# Side-chain swaps in a nanobody against a GYD family protein

A phenylalanine on a helix was the most distinctive residue of the site studied here, on a GYD family protein from Halodesulfurarchaeum. The binder was a nanobody of 120 residues. All structures and effects on binding were computed, and none was tested experimentally.

Target sequence: MPTYIRLTNLTADGFAEIEQSASRTEQMKAMAEEMGGEIKDVFLTMGDFDFVTIAEFPNDQMYTQFALRFAEKGVADTETLKAIDEPEYLDLVQNL

Starting nanobody: QVQLQESGGGLVQPGGSLRLSCAASGLTSDYYYMSWYRQAPGKERELVATTQFASGRTQYADSVKGRFTISRDNAKNTVSLQMNSLKPEDTAVYYCNLWLVRSGVIILYWGQGTQVTVSS

Predicted complex (target, then binder):
């Protein structure tokens, strides 16, 4: 399944209810499973982002539906990177 | 154990300024945010400002943006809130908050609060 890297910052609304942060993470995992995907890893990060999340979904359309549904809560802003793993990357450059 | 101590509250006239301070003691080298929240009588507690310890990245409630500034002390574990152009609607108890991760768990600490009153 394709891999998506989510780079997330909490909004002011997300911080206003910071006690809900763990519950919101569990809700995200459950929503991903309902929508055919899986949250593989969640990292609280230091730097320009609050969280980095590794997700797998069957295709871009299913991932996009998940991302939009989660975004409507207004507690976080997320950027998405679609990932190519190292074996596939090395195959791509092998014929240059 | 972490303890938070707020200071700097008081009575001020509209258009005035105050500076709040929050000192954290007992904090080890953990990953954390320090924030100011406020609660007016009959209202829910709301975020005022927050800063991430490592990056210095900040967020503000829209109602205070451009008037309030959160900053870190050069000696770590202290944050300040400079409040300028104060309005009667800024009247509230202001709480310092610290959230950190320890052993994979998010832990929250709250101060006792400091009163800010803006009245003519």
């Amino acid at each position: 399944m394709p891999t998506y890297i989510r780079l997330t910052n909490l909004t002011a609304d997300g911080f206003a209810e910071i006690e809900q942060s763990a519950s919101r993470t569990e809700q995200m995992k459950a929503m991903a499973e309902e929508m055919g995907g899986e949250i593989k890893d969640v990292f609280l990060t230091m730097g320009d982002f609050d969280f980095v999340t590794i997700a797998e979904f069957p295709n871009d359309q299913m991932y996009t539906q998940f991302a939009l549904r989660f975004a409507e809560k207004g507690v976080a802003d997320t950027e998405t990177l679609k990932a190519i793993d190292e074996p596939e990357y090395l195959d791509l450059v092998q014929n240059l | 154990q972490v303890q938070l101590q707020e200071s700097g509250g008081g009575l001020v006239q509209p258009g005035g300024s105050l500076r709040l301070s929050c000192a954290a003691s007992g904090l080890t080298s953990d990953y954390y945010y320090m924030s100011w929240y406020r609660q007016a009588p009959g209202k829910e507690r709301e975020l005022v400002a927050t800063t991430q310890f490592a990056s210095g990245r900040t967020q503000y409630a829209d109602s205070v943006k451009g008037r309030f500034t959160i900053s870190r002390d050069n000696a770590k574990n202290t944050v300040s809130l400079q409040m300028n152009s104060l309005k009667p609607e800024d009247t509230a108890v202001y709480y310092c908050n610290l959230w950190l991760v320890r052993s994979g768990v998010i832990i929250l600490y709250w101060g006792q609060g400091t009163q800010v009153t803006v009245s003519s």

Numbering is sequential along each chain and follows no antibody scheme. The target's Phe15 belonged to a helical patch with Ala12, Ala16, Ile18 and Glu19. The site also included a loop from Thr45 to Phe49, flanked by Leu44 and Asp50, and a strand bearing Asn9.

In the starting model, the nanobody's Tyr33, Tyr37, Leu47 and Thr50 surrounded that phenylalanine, while CDR2 lay along the target loop and CDR3 met Ile18 and Glu19. Each mutant was built from the best design so far, called the working design, and compared with it.

## 1. Y31I and L108R

What Y31I with L108R did to predicted binding was essentially nothing. In CDR1, isoleucine only grazed the target's Met46, as tyrosine had. In CDR3, Arg108 formed a salt bridge with the target's Glu19 but gave up leucine's packing on Ile18. Gains and losses, including several elsewhere, may have cancelled. The starting sequence remained the working design.

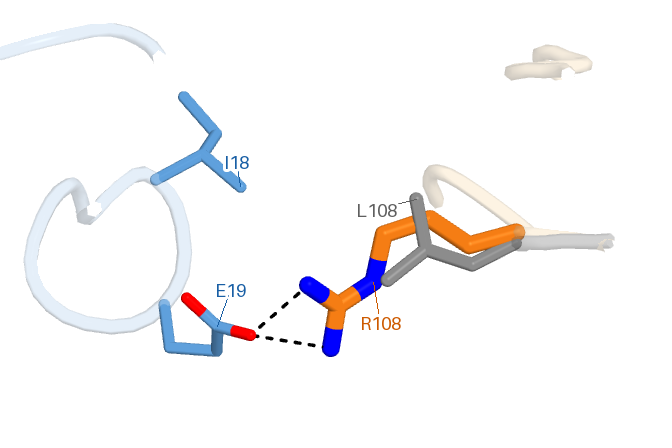
L108R near the target's Ile18 and Glu19 (blue), with the old side chain (gray) overlaid on the pose of the new one (orange). These views use one predicted model apiece and draw its polar contacts as dashes; the text goes by what most predictions agree on, which may be fewer bonds.

## 2. Y31F, S55T and L108H

The mutant carrying Y31F, S55T and L108H was compared with the working design, and its predicted binding was better. Phe31, lacking tyrosine's hydroxyl, packed on the target's Leu44, Thr45 and Met46, a largely nonpolar surface suited to a plain ring. Thr55 in CDR2 still lay against the target's Gly47 but lost serine's backbone hydrogen bond, while the binder's Arg57 gained one there. His108 left the target's Ile18 and hydrogen-bonded to Glu19. No swap could be credited alone, and all three were carried forward.

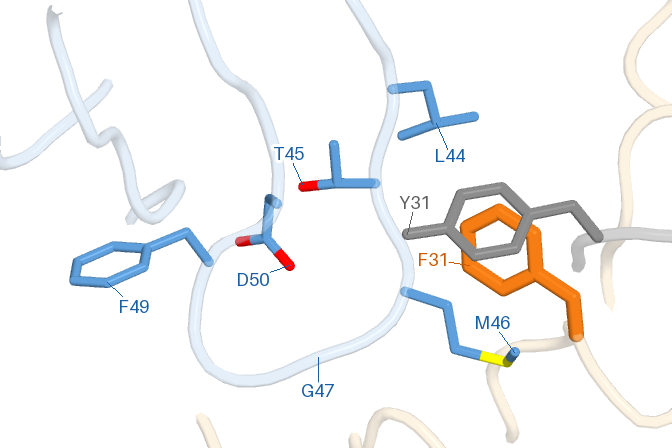
Y31F beside the target's Leu44 to Gly47, Phe49 and Asp50.

## 3. D30G

When D30G was introduced, the prediction was looser binding. Asp30 in CDR1 had only brushed the target's Met46, yet the mutant could not be placed reliably. The contacts did not explain this, although glycine may have made CDR1 too flexible. The swap was dropped.

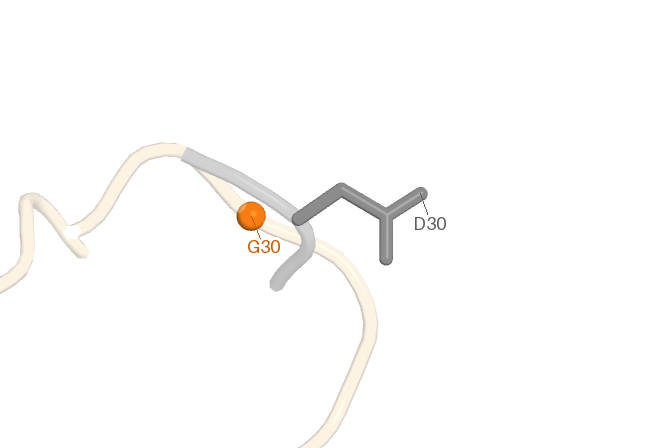
D30G, overlaid on the earlier design's pose.

## 4. D30E, Y33L and R57N

Together, D30E, Y33L and R57N greatly reduced predicted binding and left the pose uncertain. Asp30 had been peripheral, but Tyr33 in CDR1 had packed on the target's Phe15 and hydrogen-bonded to Asp50. Arg57 had made a salt bridge with that same aspartate and hydrogen bonds to the target's Asn9 and the backbone of Gly47 and Asp48. Leucine lacks the hydroxyl and asparagine the charge, so either loss could have mattered. None was kept.

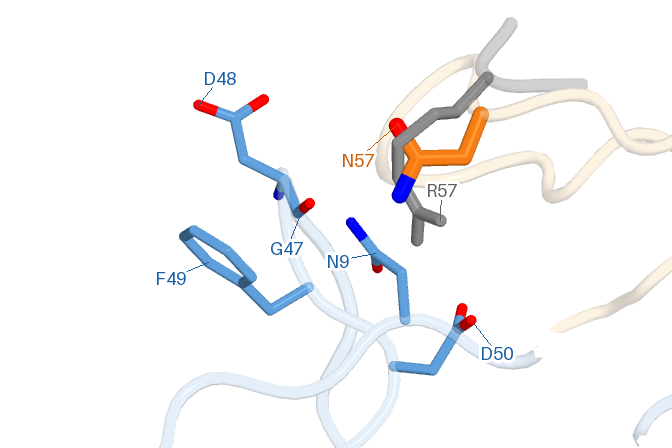
R57N overlaid on the earlier pose, near the target's Asn9 and Gly47 to Asp50.

## 5. Y33R and R57A

The Y33R and R57A mutant was judged far worse in predicted binding, and no dependable pose emerged. Alanine could supply none of Arg57's polar bonds, and arginine at 33 removed the aromatic ring from the target's Phe15. A positive charge elsewhere near the target's Asp50 was apparently no substitute. Both swaps were discarded.

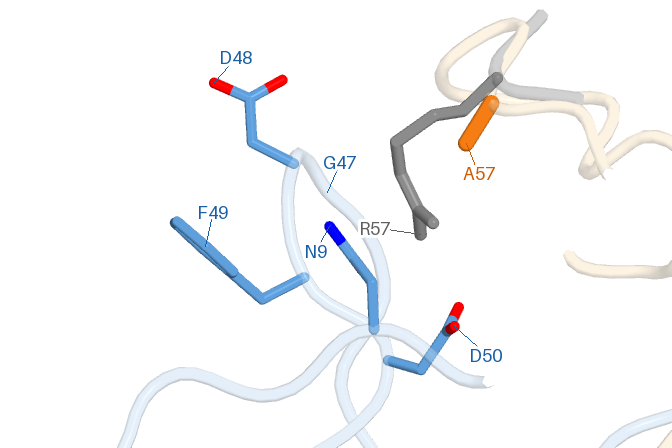
R57A overlaid on the earlier pose, near the target's Asn9 and Gly47 to Asp50.

## 6. R57N

With R57N alone, modelled binding became far looser and the pose was again unresolved. This swap was therefore sufficient for a large loss. Short, neutral asparagine probably could not span the target's Asn9, loop backbone and Asp50 as arginine had. Arg57 stayed.

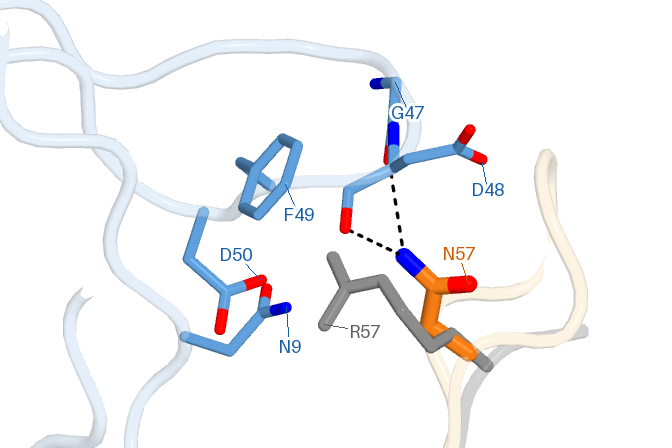
R57N with the target's Asn9 and Gly47 to Asp50.

## 7. L100Y and V105E

The effect of L100Y with V105E was to improve predicted binding. Neither CDR3 position touched the target consistently before or after, so the contacts offered no explanation, though an influence on loop shape was possible. Both swaps entered the working design.

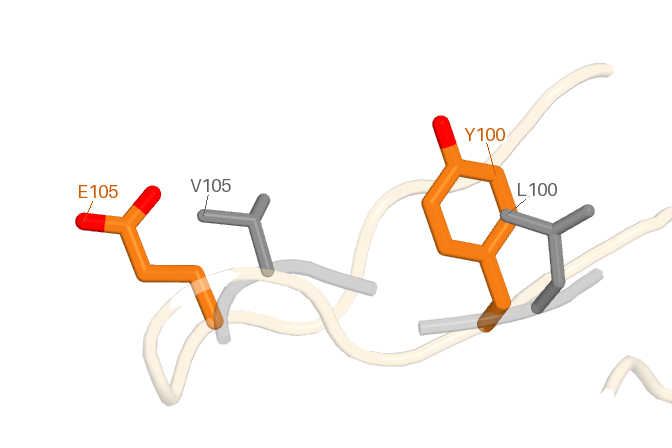
L100Y and V105E, with no target residue close enough to draw.

## 8. Y33D and A54F

Set against the working design, the Y33D and A54F mutant was predicted to bind far worse, with no trustworthy pose. Aspartate removed the ring from the target's Phe15 and probably brought a like charge toward Asp50. In CDR2, phenylalanine may have crowded the target's Met46, where little Ala54 had fitted. These effects could not be separated, and neither swap was retained.

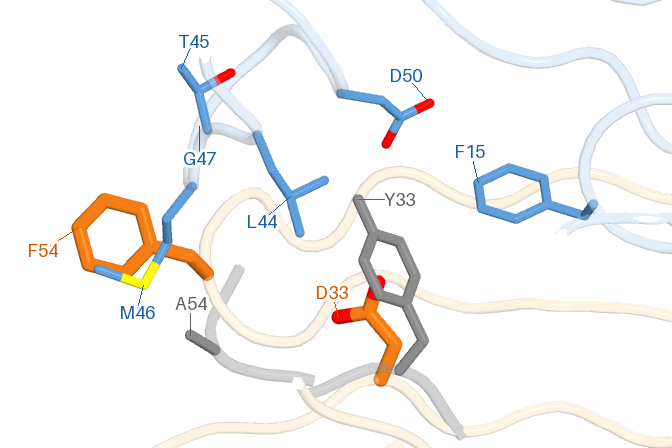
A54F and Y33D overlaid on the earlier pose, near the target's Phe15, Leu44 to Gly47 and Asp50.

## 9. T50V

Introducing T50V gave tighter predicted binding. Both side chains packed on the target's Phe15 from CDR2. Valine has nearly the shape of threonine, with a methyl in place of the hydroxyl, so it probably offered the ring a more hydrophobic neighbour without needing extra room. Val50 was carried forward.

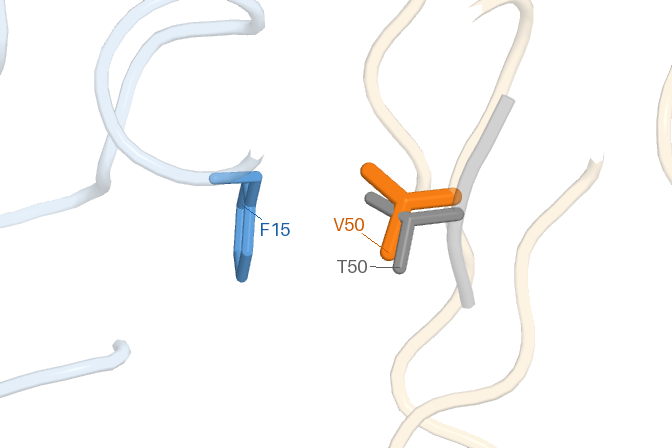
T50V against the target's Phe15.

## 10. D30S and T58A

What D30S and T58A did to computed binding was improve it. Ser30 skimmed the target's Met46 much as aspartate had, and position 58 in CDR2 made no lasting contact in either form. Removing a negative charge may have suited this acidic target, but the glycine result showed that this was not enough in itself. The cause remained unclear, and both swaps were adopted.

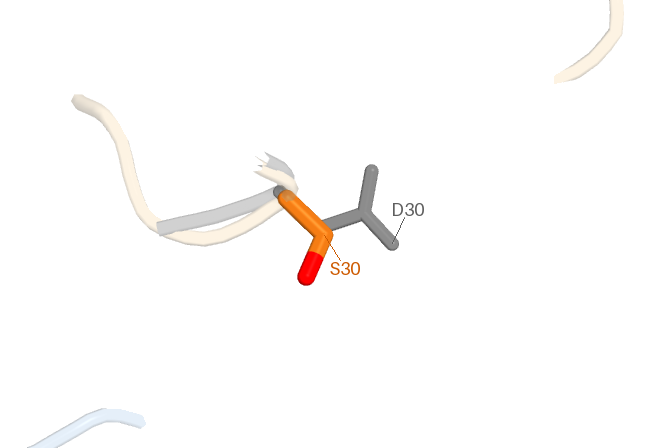
D30S, with no target residue close enough to draw.

## 11. T55I

The T55I mutant was compared with the working design, and its modelled binding was worse. Isoleucine kept threonine's packing on the target's Gly47 and also reached Met46, so more contact brought no benefit. A small polar side chain may have been better suited to the exposed backbone of this loop. Thr55 was retained.

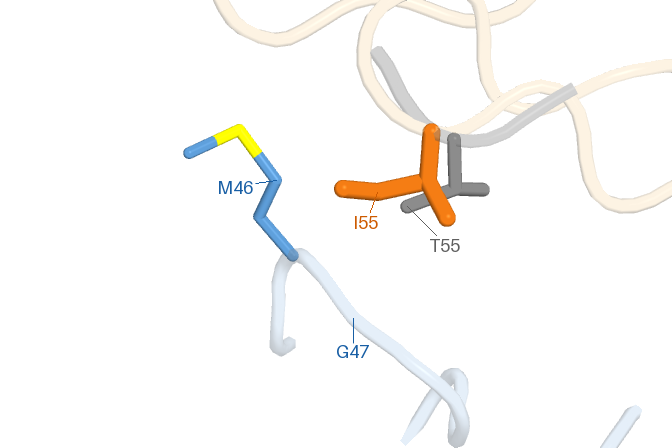
T55I beside the target's Met46 and Gly47.

## 12. R57Y and I106F

When R57Y and I106F were introduced, the prediction was far looser binding. Tyr57 still hydrogen-bonded to the target's Asn9 but lost the Asp50 salt bridge and all contact with the loop. In CDR3, Phe106 kept isoleucine's packing on the target's Ile18 and added Glu19. The losses at 57 were the likelier cause, given the R57N result. Neither swap was kept.

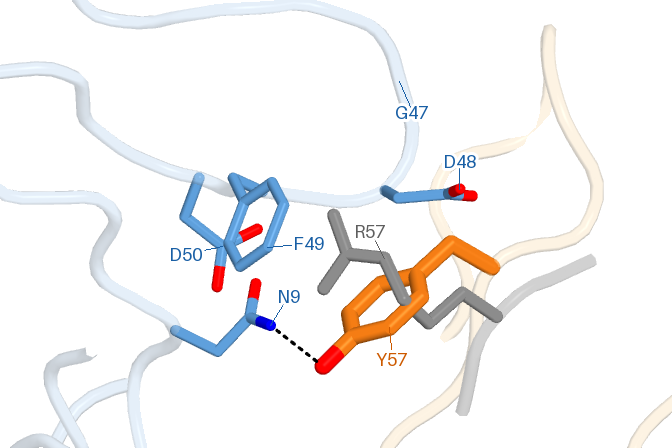
R57Y with the target's Asn9 and Gly47 to Asp50.

## 13. Q52Y and H108I

The pairing of Q52Y and H108I sharply reduced predicted binding and left the nanobody's placement in doubt. Gln52 in CDR2 had hydrogen-bonded to the backbone of the target's Thr45 and Gly47 while packing on Met46, an arrangement that a rigid ring would probably struggle to copy. Isoleucine could not make His108's hydrogen bond to the target's Glu19, although the similar leucine had been tolerated at the start. Both were set aside.

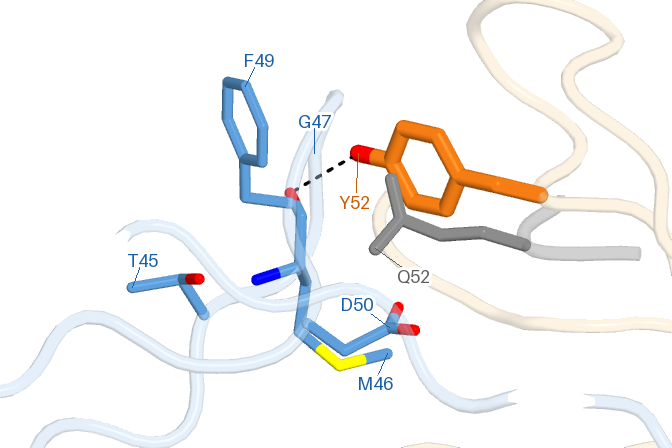
Q52Y overlaid on the earlier pose, near the target's Thr45 to Gly47, Phe49 and Asp50.

## 14. V50L, T55N and R57N

The mutant with V50L, T55N and R57N was judged far worse in predicted binding and had no reliable pose. Val50 had rested on the target's Phe15 and Thr55 on Gly47. Because R57N alone had caused a large loss, little could be learned about their larger replacements. The working design was unchanged.

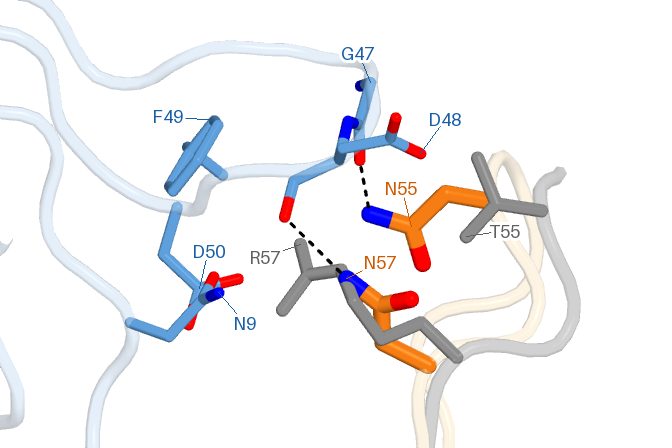
R57N and T55N overlaid on the earlier pose, near the target's Asn9 and Gly47 to Asp50.

## 15. F31M, Q52S and W99V

With F31M, Q52S and W99V, expected binding became far looser. Met31 held the target's Leu44 and Met46 but lost Thr45, and Ser52 lost glutamine's backbone hydrogen bonds. In CDR3, Trp99 had covered the target's Phe15 and Ile18, whereas valine hardly reached Phe15. The binder's Arg57 also lost its bonds to the loop backbone. Smaller side chains seemed to have loosened both halves of the interface, and none was kept.

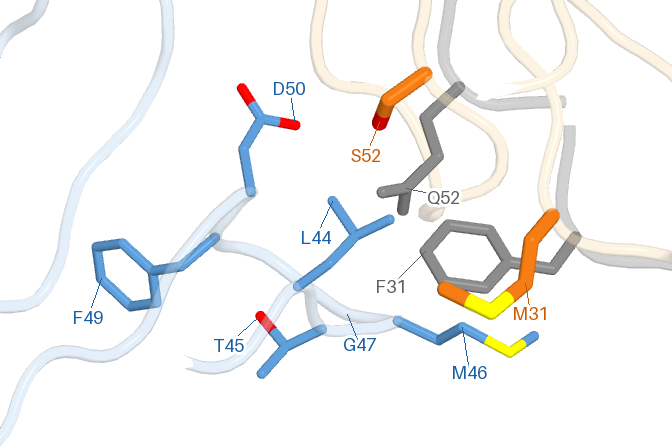
F31M and Q52S beside the target's Leu44 to Gly47, Phe49 and Asp50.

## 16. Y100F

What Y100F did to predicted binding was essentially nothing. Neither ring made steady contact with the target, and the hydroxyl appeared dispensable. Tyr100 stayed in the working design.

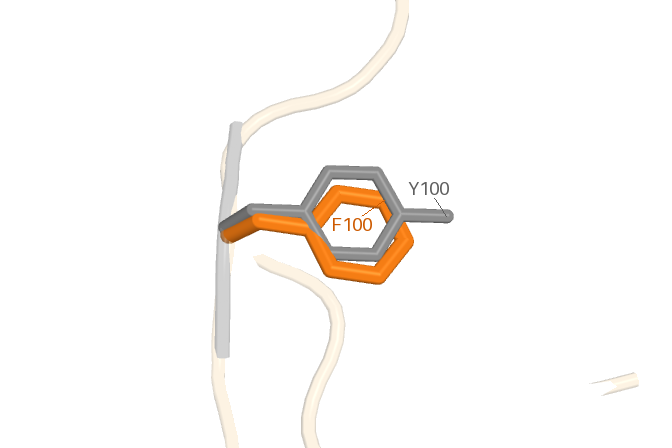
Y100F, with no target residue close enough to draw.

## 17. R57Q

Assessed against the working design, the R57Q mutant was predicted to bind worse. Glutamine kept the packing and backbone hydrogen bond at the target's Asp48 but lost Asn9, Gly47, Phe49 and the Asp50 salt bridge. The penalty was milder than with asparagine, perhaps because the longer amide could still engage the loop. Arginine was retained.

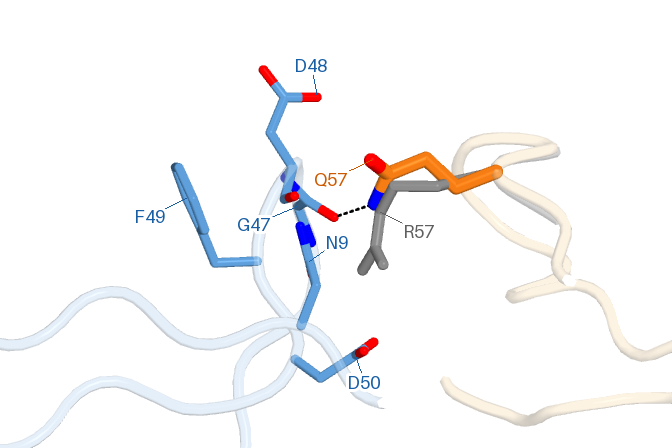
R57Q with the target's Asn9 and Gly47 to Asp50.

## 18. S30W, F31L and T55W

Introducing S30W, F31L and T55W gave far looser modelled binding. Trp30, despite its size, only grazed the target's Met46. Leu31 kept that methionine but lost Leu44 and Thr45, and Trp55 traded the target's Gly47 for Met46. All three thus met the same residue, probably at the cost of a broader fit along the loop. None was carried forward.

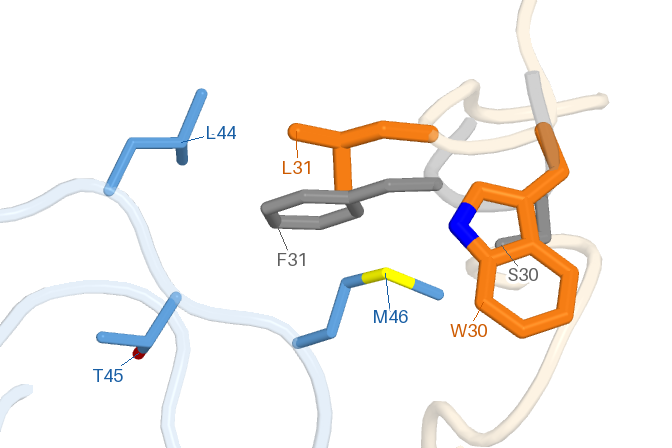
F31L and S30W near the target's Leu44, Thr45 and Met46.

## What the target favored

The best design was mutant 10, which had accumulated D30S, Y31F, T50V, S55T, T58A, L100Y, V105E and L108H. It was predicted to bind far better than the start, and its interface was modelled with confidence.

Final nanobody: QVQLQESGGGLVQPGGSLRLSCAASGLTSSFYYMSWYRQAPGKERELVAVTQFATGRAQYADSVKGRFTISRDNAKNTVSLQMNSLKPEDTAVYYCNLWYVRSGEIIHYWGQGTQVTVSS

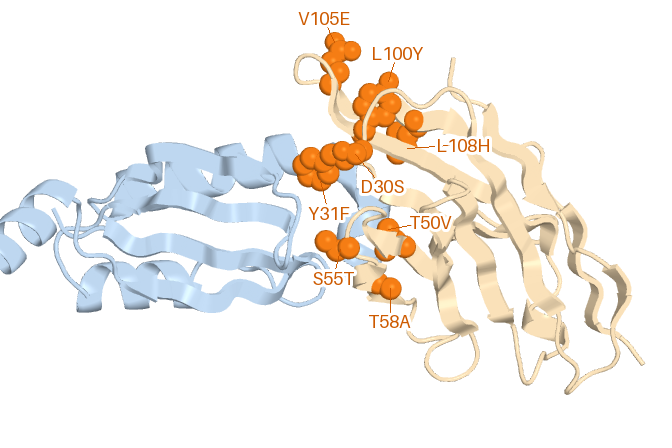
The final complex, with the target pale blue, the binder pale orange and side chains that differ from the start as orange spheres.

The predictions favored hydrophobic cover for the target's Phe15 and Ile18, supplied by the binder's Tyr33, Leu47, Val50, Trp99 and Ile106. Valine at 50 was the only gain traced to a single swap. Phenylalanine at 31 gave the broadest packing on the target's Leu44 to Met46, and histidine at 108 offered a polar partner for Glu19, although neither was tested alone.

Along the target loop, the models favored precisely placed polar groups. The clearest requirement was the length and charge of the binder's Arg57, which linked the target's Asn9, loop backbone and Asp50. The binder's Gln52 added backbone hydrogen bonds, Tyr33 also bonded to the aspartate, and small residues at 54 and 55 lay against the loop.

The predictions argued against replacing Arg57, putting a larger hydrophobic residue at 55 or placing glycine at 30. With less certainty, since the swaps came in groups, they also disfavored changing Tyr33 or Gln52, shrinking Phe31 or Trp99, and enlarging Ala54.